# A nanobody against the β-sheet of Alba

The target was the DNA/RNA-binding protein Alba from the TACK group of archaea: MEESALIIVSTKKPVMNYVTACVTAFNSGHRKLLLRARGRSISSAVDVVNLLKSGFLSGLKVERVGVGSEDVDGGNDPVSFIEIEISRP

The starting binder was a nanobody: QVQLVESGGGLVQAGDSLRLSCAASGRTFNFATMGWFRQALGKEREFVAVILGVLDTTYYTDSVKGRFTISRDNAKNTVYLQMNSLKPEDTAVYYCARATNSTGKEPYQSSAYDYWGQGTQVTVSS

Computed backbone of the complex, before any changes:
Amino acid sequence: MEESALIIVSTKKPVMNYVTACVTAFNSGHRKLLLRARGRSISSAVDVVNLLKSGFLSGLKVERVGVGSEDVDGGNDPVSFIEIEISRP
Amino acid sequence: QVQLVESGGGLVQAGDSLRLSCAASGRTFNFATMGWFRQALGKEREFVAVILGVLDTTYYTDSVKGRFTISRDNAKNTVYLQMNSLKPEDTAVYYCARATNSTGKEPYQSSAYDYWGQGTQVTVSS
């Protein structure tokens, strides 16, 4: 599997649930994961990556990080997004 | 308000190519997650392709991998679906859609999308 597996990080679940999901996806054979999060969940996505690096997967690489915003329904405040691509060696 | 208009459908023979366009009006779609779905007669609408809004990472349903390519042109506020090596089983109405937000729904599910085009018919004869 060369395609990144997509993991959407939200505040609905504890950060550790998403850490476990990432470990499970890597253990099932994915070489790359893409984490996507919006708004308040952005810090949770970064926390997931930091916990993986420090506690679960030595050698984890952050391949790409992108930031953006979604602008909807005319004058409403935009919503911030992050996408983080990670891989194991 | 957002309106999506598909175009580029038509009748072609198996093996041919078509390029679908999805023009958005209203606000720009920079960083918006955009998808293509299709619905064949008598079947449920199914996921075809998605382009994520930040890194433009793309995902495809298995039956179109290697044949279809989704792309976007932010200057034109337009999303494209290049369809090569068309097969009769690709016959369907094709819909462009924009995702609602990062609510935890997978972009493969039609329920992740809040704006839909009217559709464009693609018919592939053998």
């Amino acid at each position: 599997m060369e395609e990144s597996a997509l993991i959407i990080v939200s505040t609905k679940k504890p950060v550790m649930n998403y850490v476990t999901a990432c470990v499970t996806a890597f253990n099932s054979g994915h070489r790359k994961l893409l984490l996507r999060a919006r708004g308040r969940s952005i810090s949770s996505a970064v926390d997931v990556v930091n916990l993986l690096k420090s506690g679960f997967l030595s050698g984890l690489k952050v391949e790409r990080v992108g930031v953006g915003s979604e602008d909807v329904d005319g004058g409403n405040d935009p919503v911030s997004f992050i996408e983080i691509e990670i891989s194991r060696p | 308000q957002v309106q999506l208009v598909e175009s580029g459908g038509g009748l072609v023979q198996a093996g041919d190519s078509l390029r679908l366009s999805c023009a958005a009006s209203g606000r720009t779609f920079n960083f918006a997650t955009m998808g293509w779905f299709r619905q064949a007669l008598g079947k449920e609408r199914e996921f075809v392709a998605v382009i994520l809004g930040v890194l433009d990472t793309t995902y495809y349903t298995d039956s179109v991998k290697g044949r279809f390519t989704i792309s976007r042109d932010n200057a034109k506020n337009t999303v494209y679906l290049q369809m090569n090596s068309l097969k009769p089983e690709d016959t369907a109405v094709y819909y462009c859609a924009r995702a609602t937000n990062s609510t935890g729904k997978e972009p493969y599910q039609s329920s992740a999308y809040d704006y839909w085009g009217q559709g464009t018919q693609v018919t592939v004869s053998s």

The site lay mostly on Alba's β-strands, where hydrophobic Leu6, Ile8, Leu34 and Phe81 mingled with Arg36, Arg38, Arg64 and Glu83, beside an acidic stretch from Glu70 to Asp73. The nanobody's CDR2 supplied most of the initial contact, and its framework Lys65 formed a salt bridge with Alba's Glu3. Numbering is sequential along each chain and follows no antibody scheme.

All structures and outcomes here were computed from models of the interface, not measured. Each trial altered the best design so far, called the parent, and was compared with it.

## CDR2 and the strand around Alba's Gly66

The first trial was V54K+T57Q, in CDR2. Val54 had rested against Alba's Gly66, Val67 and Glu83, while Thr57 touched Alba's Leu34 and hydrogen-bonded to its Arg64. The variant was a far poorer predicted binder and was dropped. It could not be placed reliably on the target. Longer polar side chains may have fitted badly against the strands, but neither change could be blamed individually.

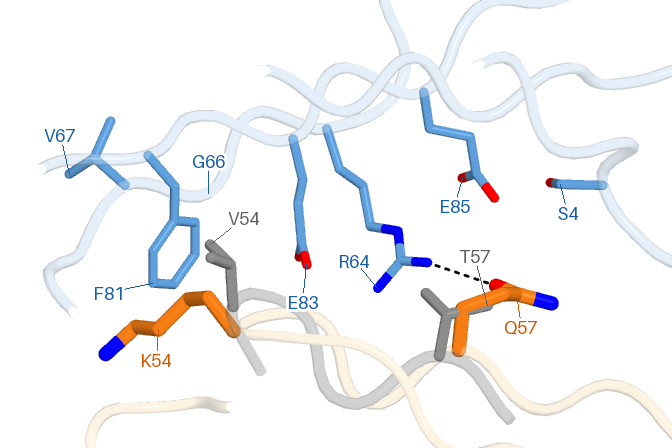
V54K+T57Q near Alba's Arg64, Gly66, Val67 and Glu83, with old side chains gray, new ones orange and target residues blue. These views use one predicted model apiece and draw its polar contacts as dashes; only those that persist from model to model count as bonds in the text.

Next came F31Y+L55V. Phe31 in CDR1 had lain on Alba's Gly68 and Ser69; Leu55 in CDR2 had contacted Alba's Arg64, Gly66 and Glu83, its backbone hydrogen-bonding to that glutamate. Predicted binding was sharply reduced, and the parent stayed. No trustworthy complex emerged, leaving it open whether the added hydroxyl or the shorter, β-branched valine was responsible.

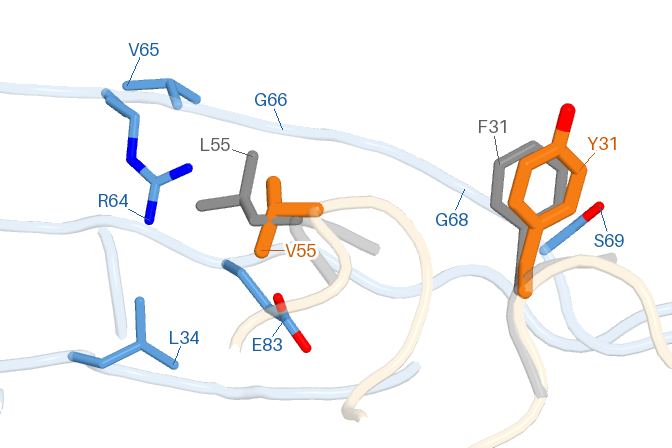
F31Y+L55V, laid onto the parent's pose, near Alba's Arg64, Gly66, Gly68, Ser69 and Glu83.

## The rim of the interface

T58R replaced a CDR2 threonine that only grazed Alba's Glu3. Predicted binding was essentially unchanged, so threonine remained. The arginine found no lasting partner, suggesting that an opposite charge nearby was not enough to form a salt bridge.

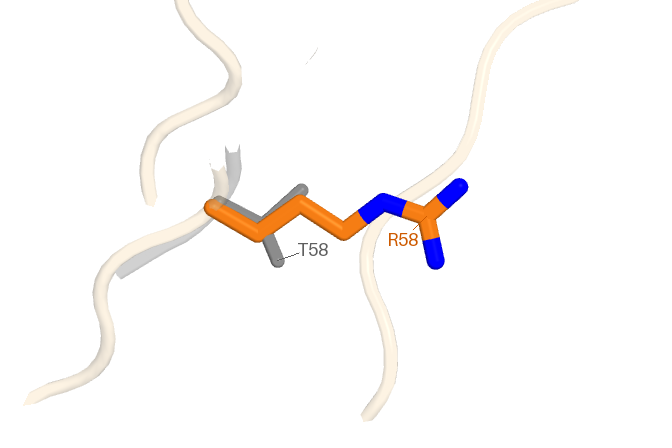
T58R, with no Alba residue close enough to be drawn.

In CDR3, K105M altered a lysine that brushed Alba's Ile8. The change made no appreciable difference to predicted binding and was left behind. Methionine touched Ile8 just as lightly, probably too lightly for its hydrophobicity to matter.

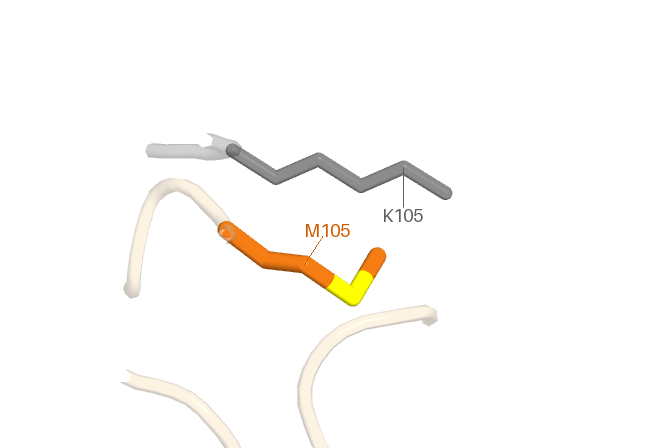
K105M, with no Alba residue within drawing range.

R27S shortened a CDR1 arginine in marginal contact with Alba's Asp71. The variant was a comparable predicted binder, and the parent was retained. Serine made no persistent contact, but there had apparently been little to lose.

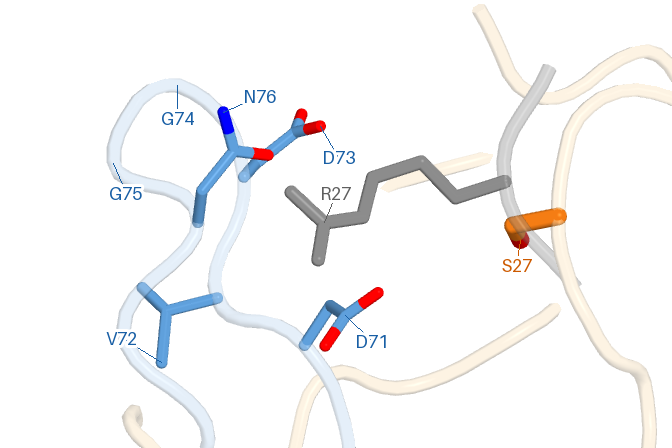
R27S beside Alba's residues Asp71 to Asn76.

F29R, also in CDR1, replaced a phenylalanine that had no stable contact with Alba. Predicted binding improved, and this variant became the parent. Arg29 lay against Alba's Asp71 and formed a salt bridge, a plausible benefit in this setting, although other shifts may have contributed. The binder's Leu55 backbone gained a hydrogen bond to Alba's Arg64, its Asn101 gained one to Alba's Arg38, and its Thr103 met Alba's Phe81. Some contacts disappeared, including the hydrogen bond from the binder's Tyr115 to Alba's Asp73.

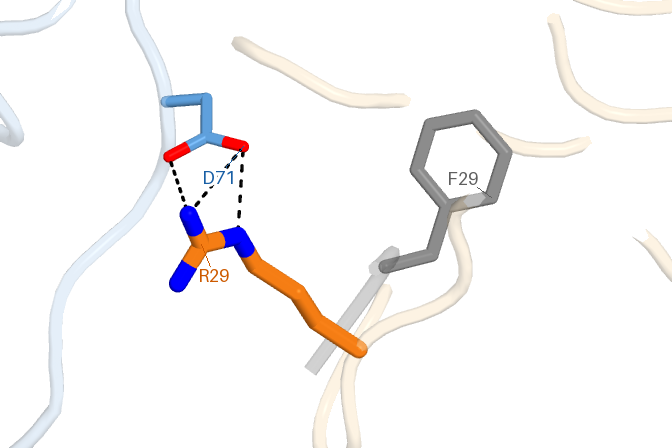
F29R beside Alba's Asp71.

## The face of the sheet

T103S+E106N altered CDR3, where Thr103 had contacted Alba's Arg36, Arg38, Glu70 and Phe81, with a hydrogen bond to Glu70, and Glu106 had skimmed Alba's Leu6 and Ile8. Predicted binding stayed level, and neither change was kept. Ser103 held on only to Phe81, and Asn106 brushed Ile8. New contacts may have compensated: the binder's Leu52 reached Alba's Leu6, and its Asn101 backbone bonded to Alba's Glu70.

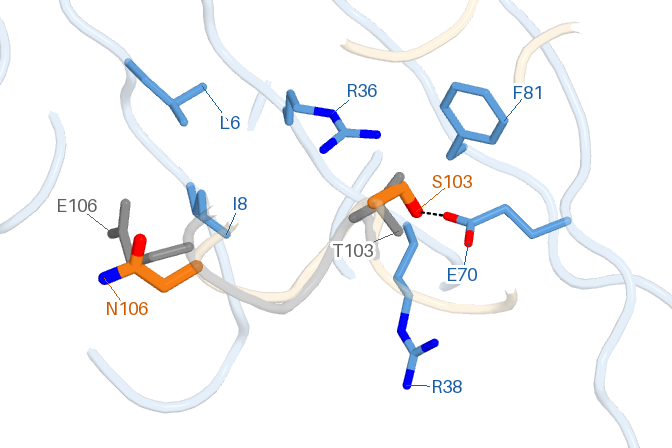
T103S+E106N near Alba's Leu6, Ile8, Arg36, Arg38, Glu70 and Phe81.

T33L+N101R replaced Thr33 in CDR1 and Asn101 in CDR3, which had hydrogen-bonded to Alba's Arg36 and Arg38, respectively. The pair was predicted to weaken binding greatly and was discarded. Without a dependable model the cause was uncertain, but both changes were chemically suspect: a leucine side chain cannot accept a hydrogen bond, and arginine would bring positive charge toward Alba's own arginines.

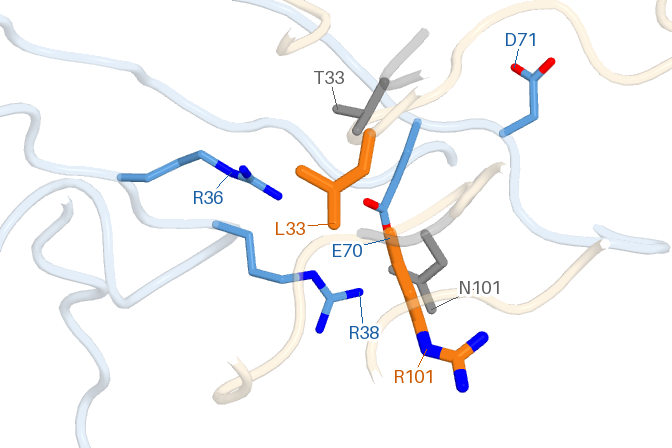
T33L+N101R near Alba's Arg36, Arg38, Glu70 and Asp71.

V54I enlarged the CDR2 valine, which in this parent rested on Alba's Gly66. Predicted binding was about the same, so valine stayed. Isoleucine additionally reached Alba's Val67, Gly68, Phe81 and Glu83, with a backbone hydrogen bond to Glu83. There seemed to be room for the extra carbon, though the wider contact brought no evident benefit.

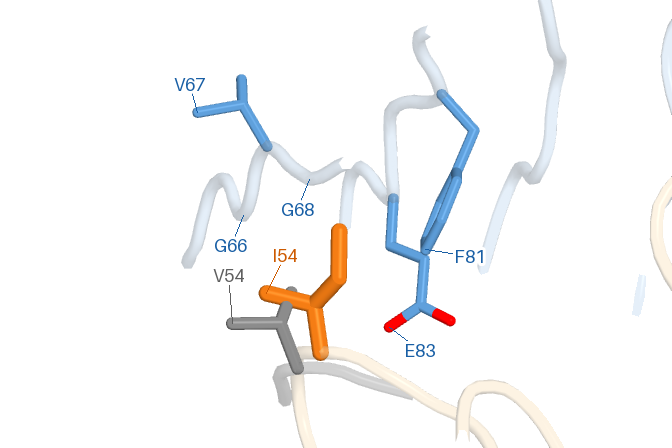
V54I against Alba's Gly66, Val67, Gly68, Phe81 and Glu83.

G104W replaced a CDR3 glycine that lay just within reach of Alba's Ile8 and Arg38. The result was a better predicted binder and became the parent. Trp104 spread across Alba's Ile8, Arg36, Ala37, Arg38, Glu70 and Phe81, hydrogen-bonding to Glu70. An indole probably suited this mixed patch because it can cover hydrophobic groups, stack against arginines and donate a hydrogen bond. The binder's Phe31 and Val54 also met Alba's Phe81 as its Thr103 withdrew, while its Thr57 lost the bond to Alba's Arg64.

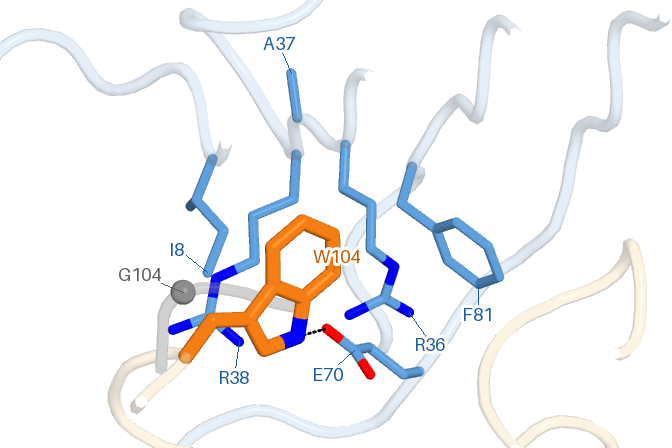
G104W among Alba's Ile8, Arg36, Ala37, Arg38, Glu70 and Phe81.

## CDR1 and the acidic stretch

R29L replaced the CDR1 arginine, by now salt-bridged to Alba's Glu70. Predicted binding hardly moved, and the parent stood. Leucine did not engage Alba, and other contacts rearranged, with the binder's Thr33 bonding again to Alba's Arg36. The salt bridge appeared dispensable in a parent carrying Trp104.

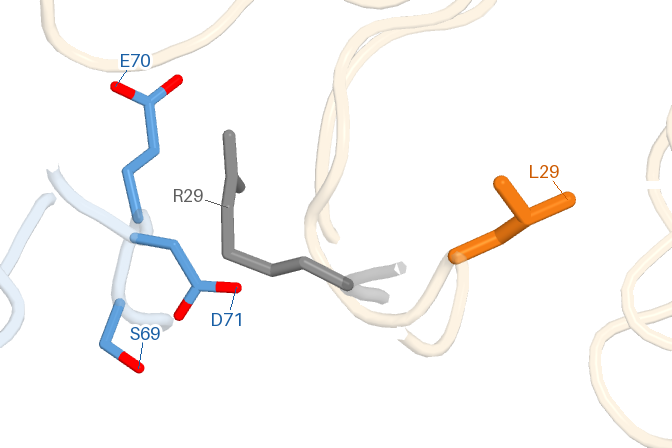
R29L near Alba's Ser69, Glu70 and Asp71.

R29I+F31Y changed that same salt-bridging arginine along with Phe31, which leaned on Alba's Phe81. The pair left predicted binding much as it was and was not adopted. Ile29 found no regular partner, Tyr31 preserved the aromatic contact, and the binder's Tyr59 settled against Alba's Ser4 and Leu6. This tolerance of tyrosine pointed to L55V as the likelier problem in F31Y+L55V, although the parents differed.

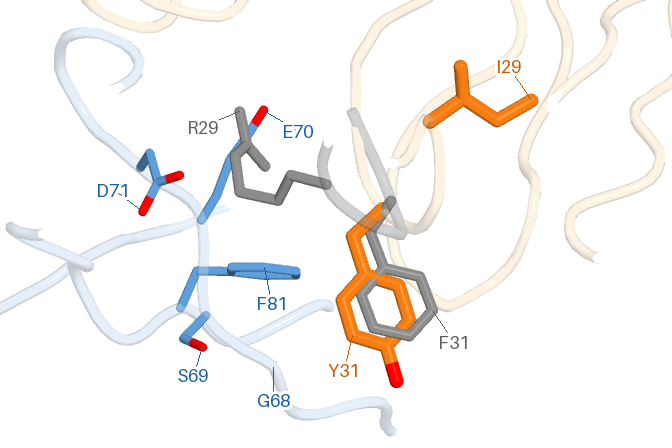
R29I+F31Y near Alba's Gly68 to Asp71 and Phe81.

In R27S+L52A, the CDR1 arginine being replaced now had a salt bridge to Alba's Asp71, and Leu52 in CDR2 lay against Alba's Arg36. Predicted binding was reduced, so the parent remained. Neither smaller residue maintained contact. The binder's Arg29 took over the bridge to Asp71, but its Tyr59 lost a hydrogen bond to Alba's Ser4. Lost leucine packing was a reasonable explanation, yet R27S could not be cleared, since its earlier neutral trial had removed no salt bridge.

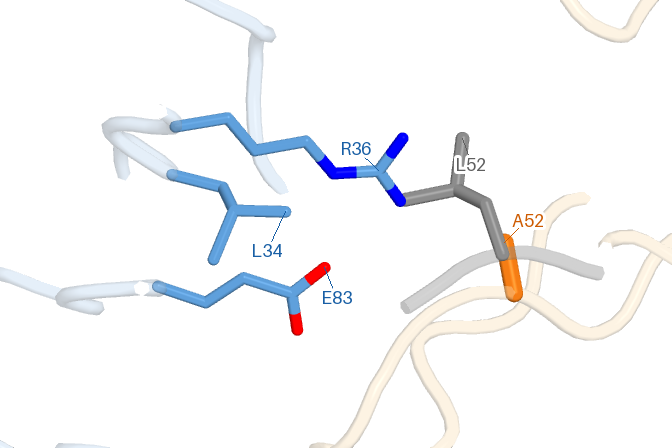
L52A near Alba's Leu34, Arg36 and Glu83.

## The CDR2 and CDR3 contacts

L55N+W104Y involved both loops. Leu55 had sat against Alba's Arg64, Gly66 and Glu83, its backbone bonding to the charged pair, while Trp104 had covered the patch around Alba's Ile8, Arg38 and Phe81. This was a much poorer predicted binder and was set aside. Its placement was too uncertain to interpret. Asparagine may have sacrificed nonpolar packing, and tyrosine may have fitted less well than the indole, but their effects were not separated.

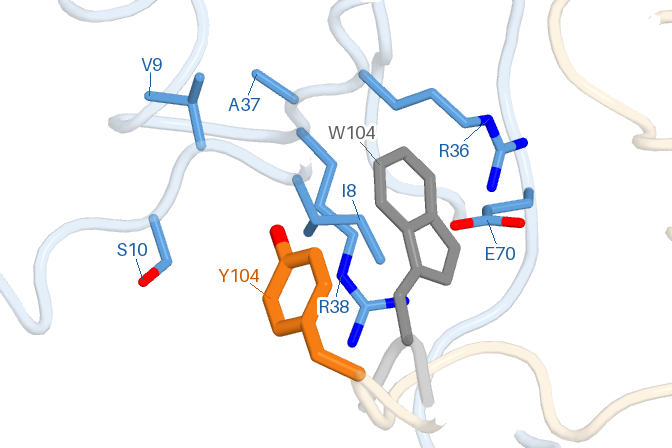
W104Y, laid onto the parent's pose, near Alba's Ile8, Arg36, Arg38 and Glu70.

S102Y enlarged a CDR3 serine in glancing contact with Alba's Arg38 and Asp73. The change was predicted to weaken binding and was not carried forward. Tyrosine merely grazed Arg38, so the contacts did not explain the loss; perhaps the ring disturbed the loop.

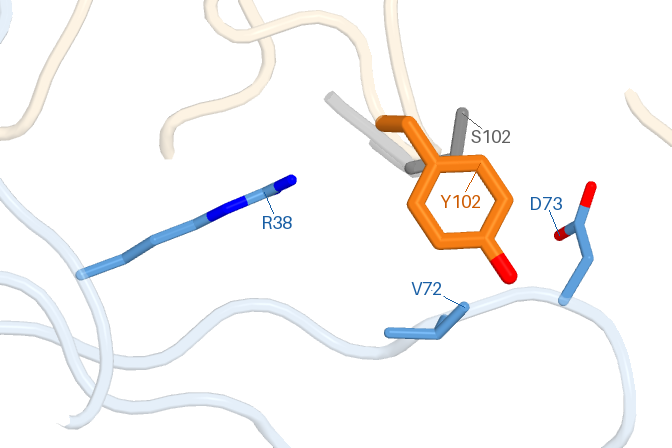
S102Y near Alba's Arg38, Val72 and Asp73.

V54I+T100S paired a CDR2 change with one in CDR3. Val54 had contacted Alba's Gly66, Val67, Phe81 and Glu83, with a backbone hydrogen bond to Glu83, whereas Thr100 had no consistent partner on Alba. Together they were predicted to strengthen binding, and both were kept. Ile54 retained Gly66, Phe81 and the backbone bond, and Ser100 lightly touched Alba's Asp73. The binder's Tyr59 gained packing against Alba's Ser4 and Leu6, and its Asn101 bonded to Alba's Glu70, suggesting a subtle reseating of the loops. V54I alone had been neutral, but in another parent, so neither change could take sole credit.

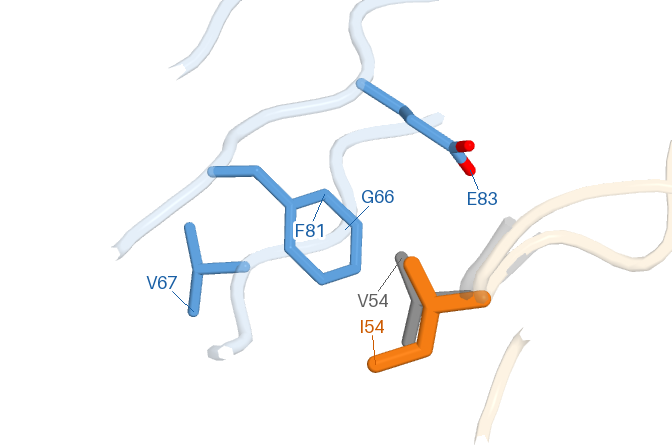
V54I beside Alba's Gly66, Val67, Phe81 and Glu83.

## The whole interface

The best design overall carried F29R+V54I+T100S+G104W: QVQLVESGGGLVQAGDSLRLSCAASGRTRNFATMGWFRQALGKEREFVAVILGILDTTYYTDSVKGRFTISRDNAKNTVYLQMNSLKPEDTAVYYCARASNSTWKEPYQSSAYDYWGQGTQVTVSS

It was a far better predicted binder than the starting nanobody, although its interface was modelled with only moderate confidence.

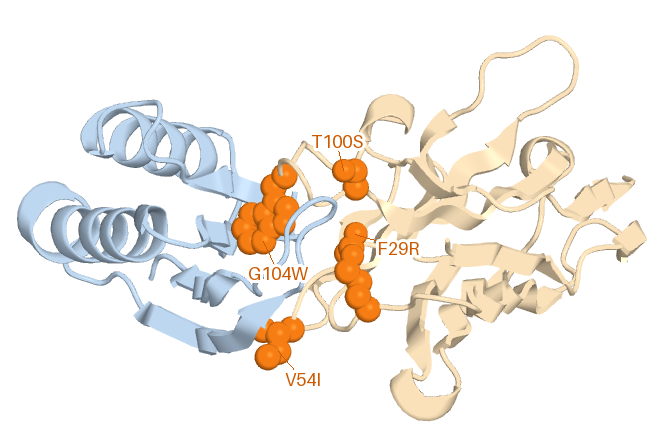
The final complex, with Alba pale blue, the nanobody pale orange and side chains that differ from the start as orange spheres.

The predictions favored a binder that held Alba's sheet with both CDR2 and CDR3. In CDR2, that meant aliphatic side chains: Leu52 against Alba's Arg36, and valine or isoleucine at 54 with Leu55 over Alba's Gly66, their backbones bonding to its Glu83. The binder's Tyr59 and Lys65 engaged Alba's N-terminal end. In CDR3, the clearest preference was tryptophan at 104, accompanied by compact polar residues at 101 and 102 facing Alba's Arg38 and acidic stretch. In CDR1, either phenylalanine or tyrosine served at 31, and arginine at 29 helped early but later proved replaceable.

Changes at the binder's lightly touching positions 58 and 105 offered nothing, and tyrosine at 102 was disfavored. On the less certain evidence of paired changes, the predictions also argued against lysine at 54, replacing Leu55, trimming Leu52, or exchanging the hydrogen-bond partners of Alba's Arg36 and Arg38 for nonpolar or positive side chains.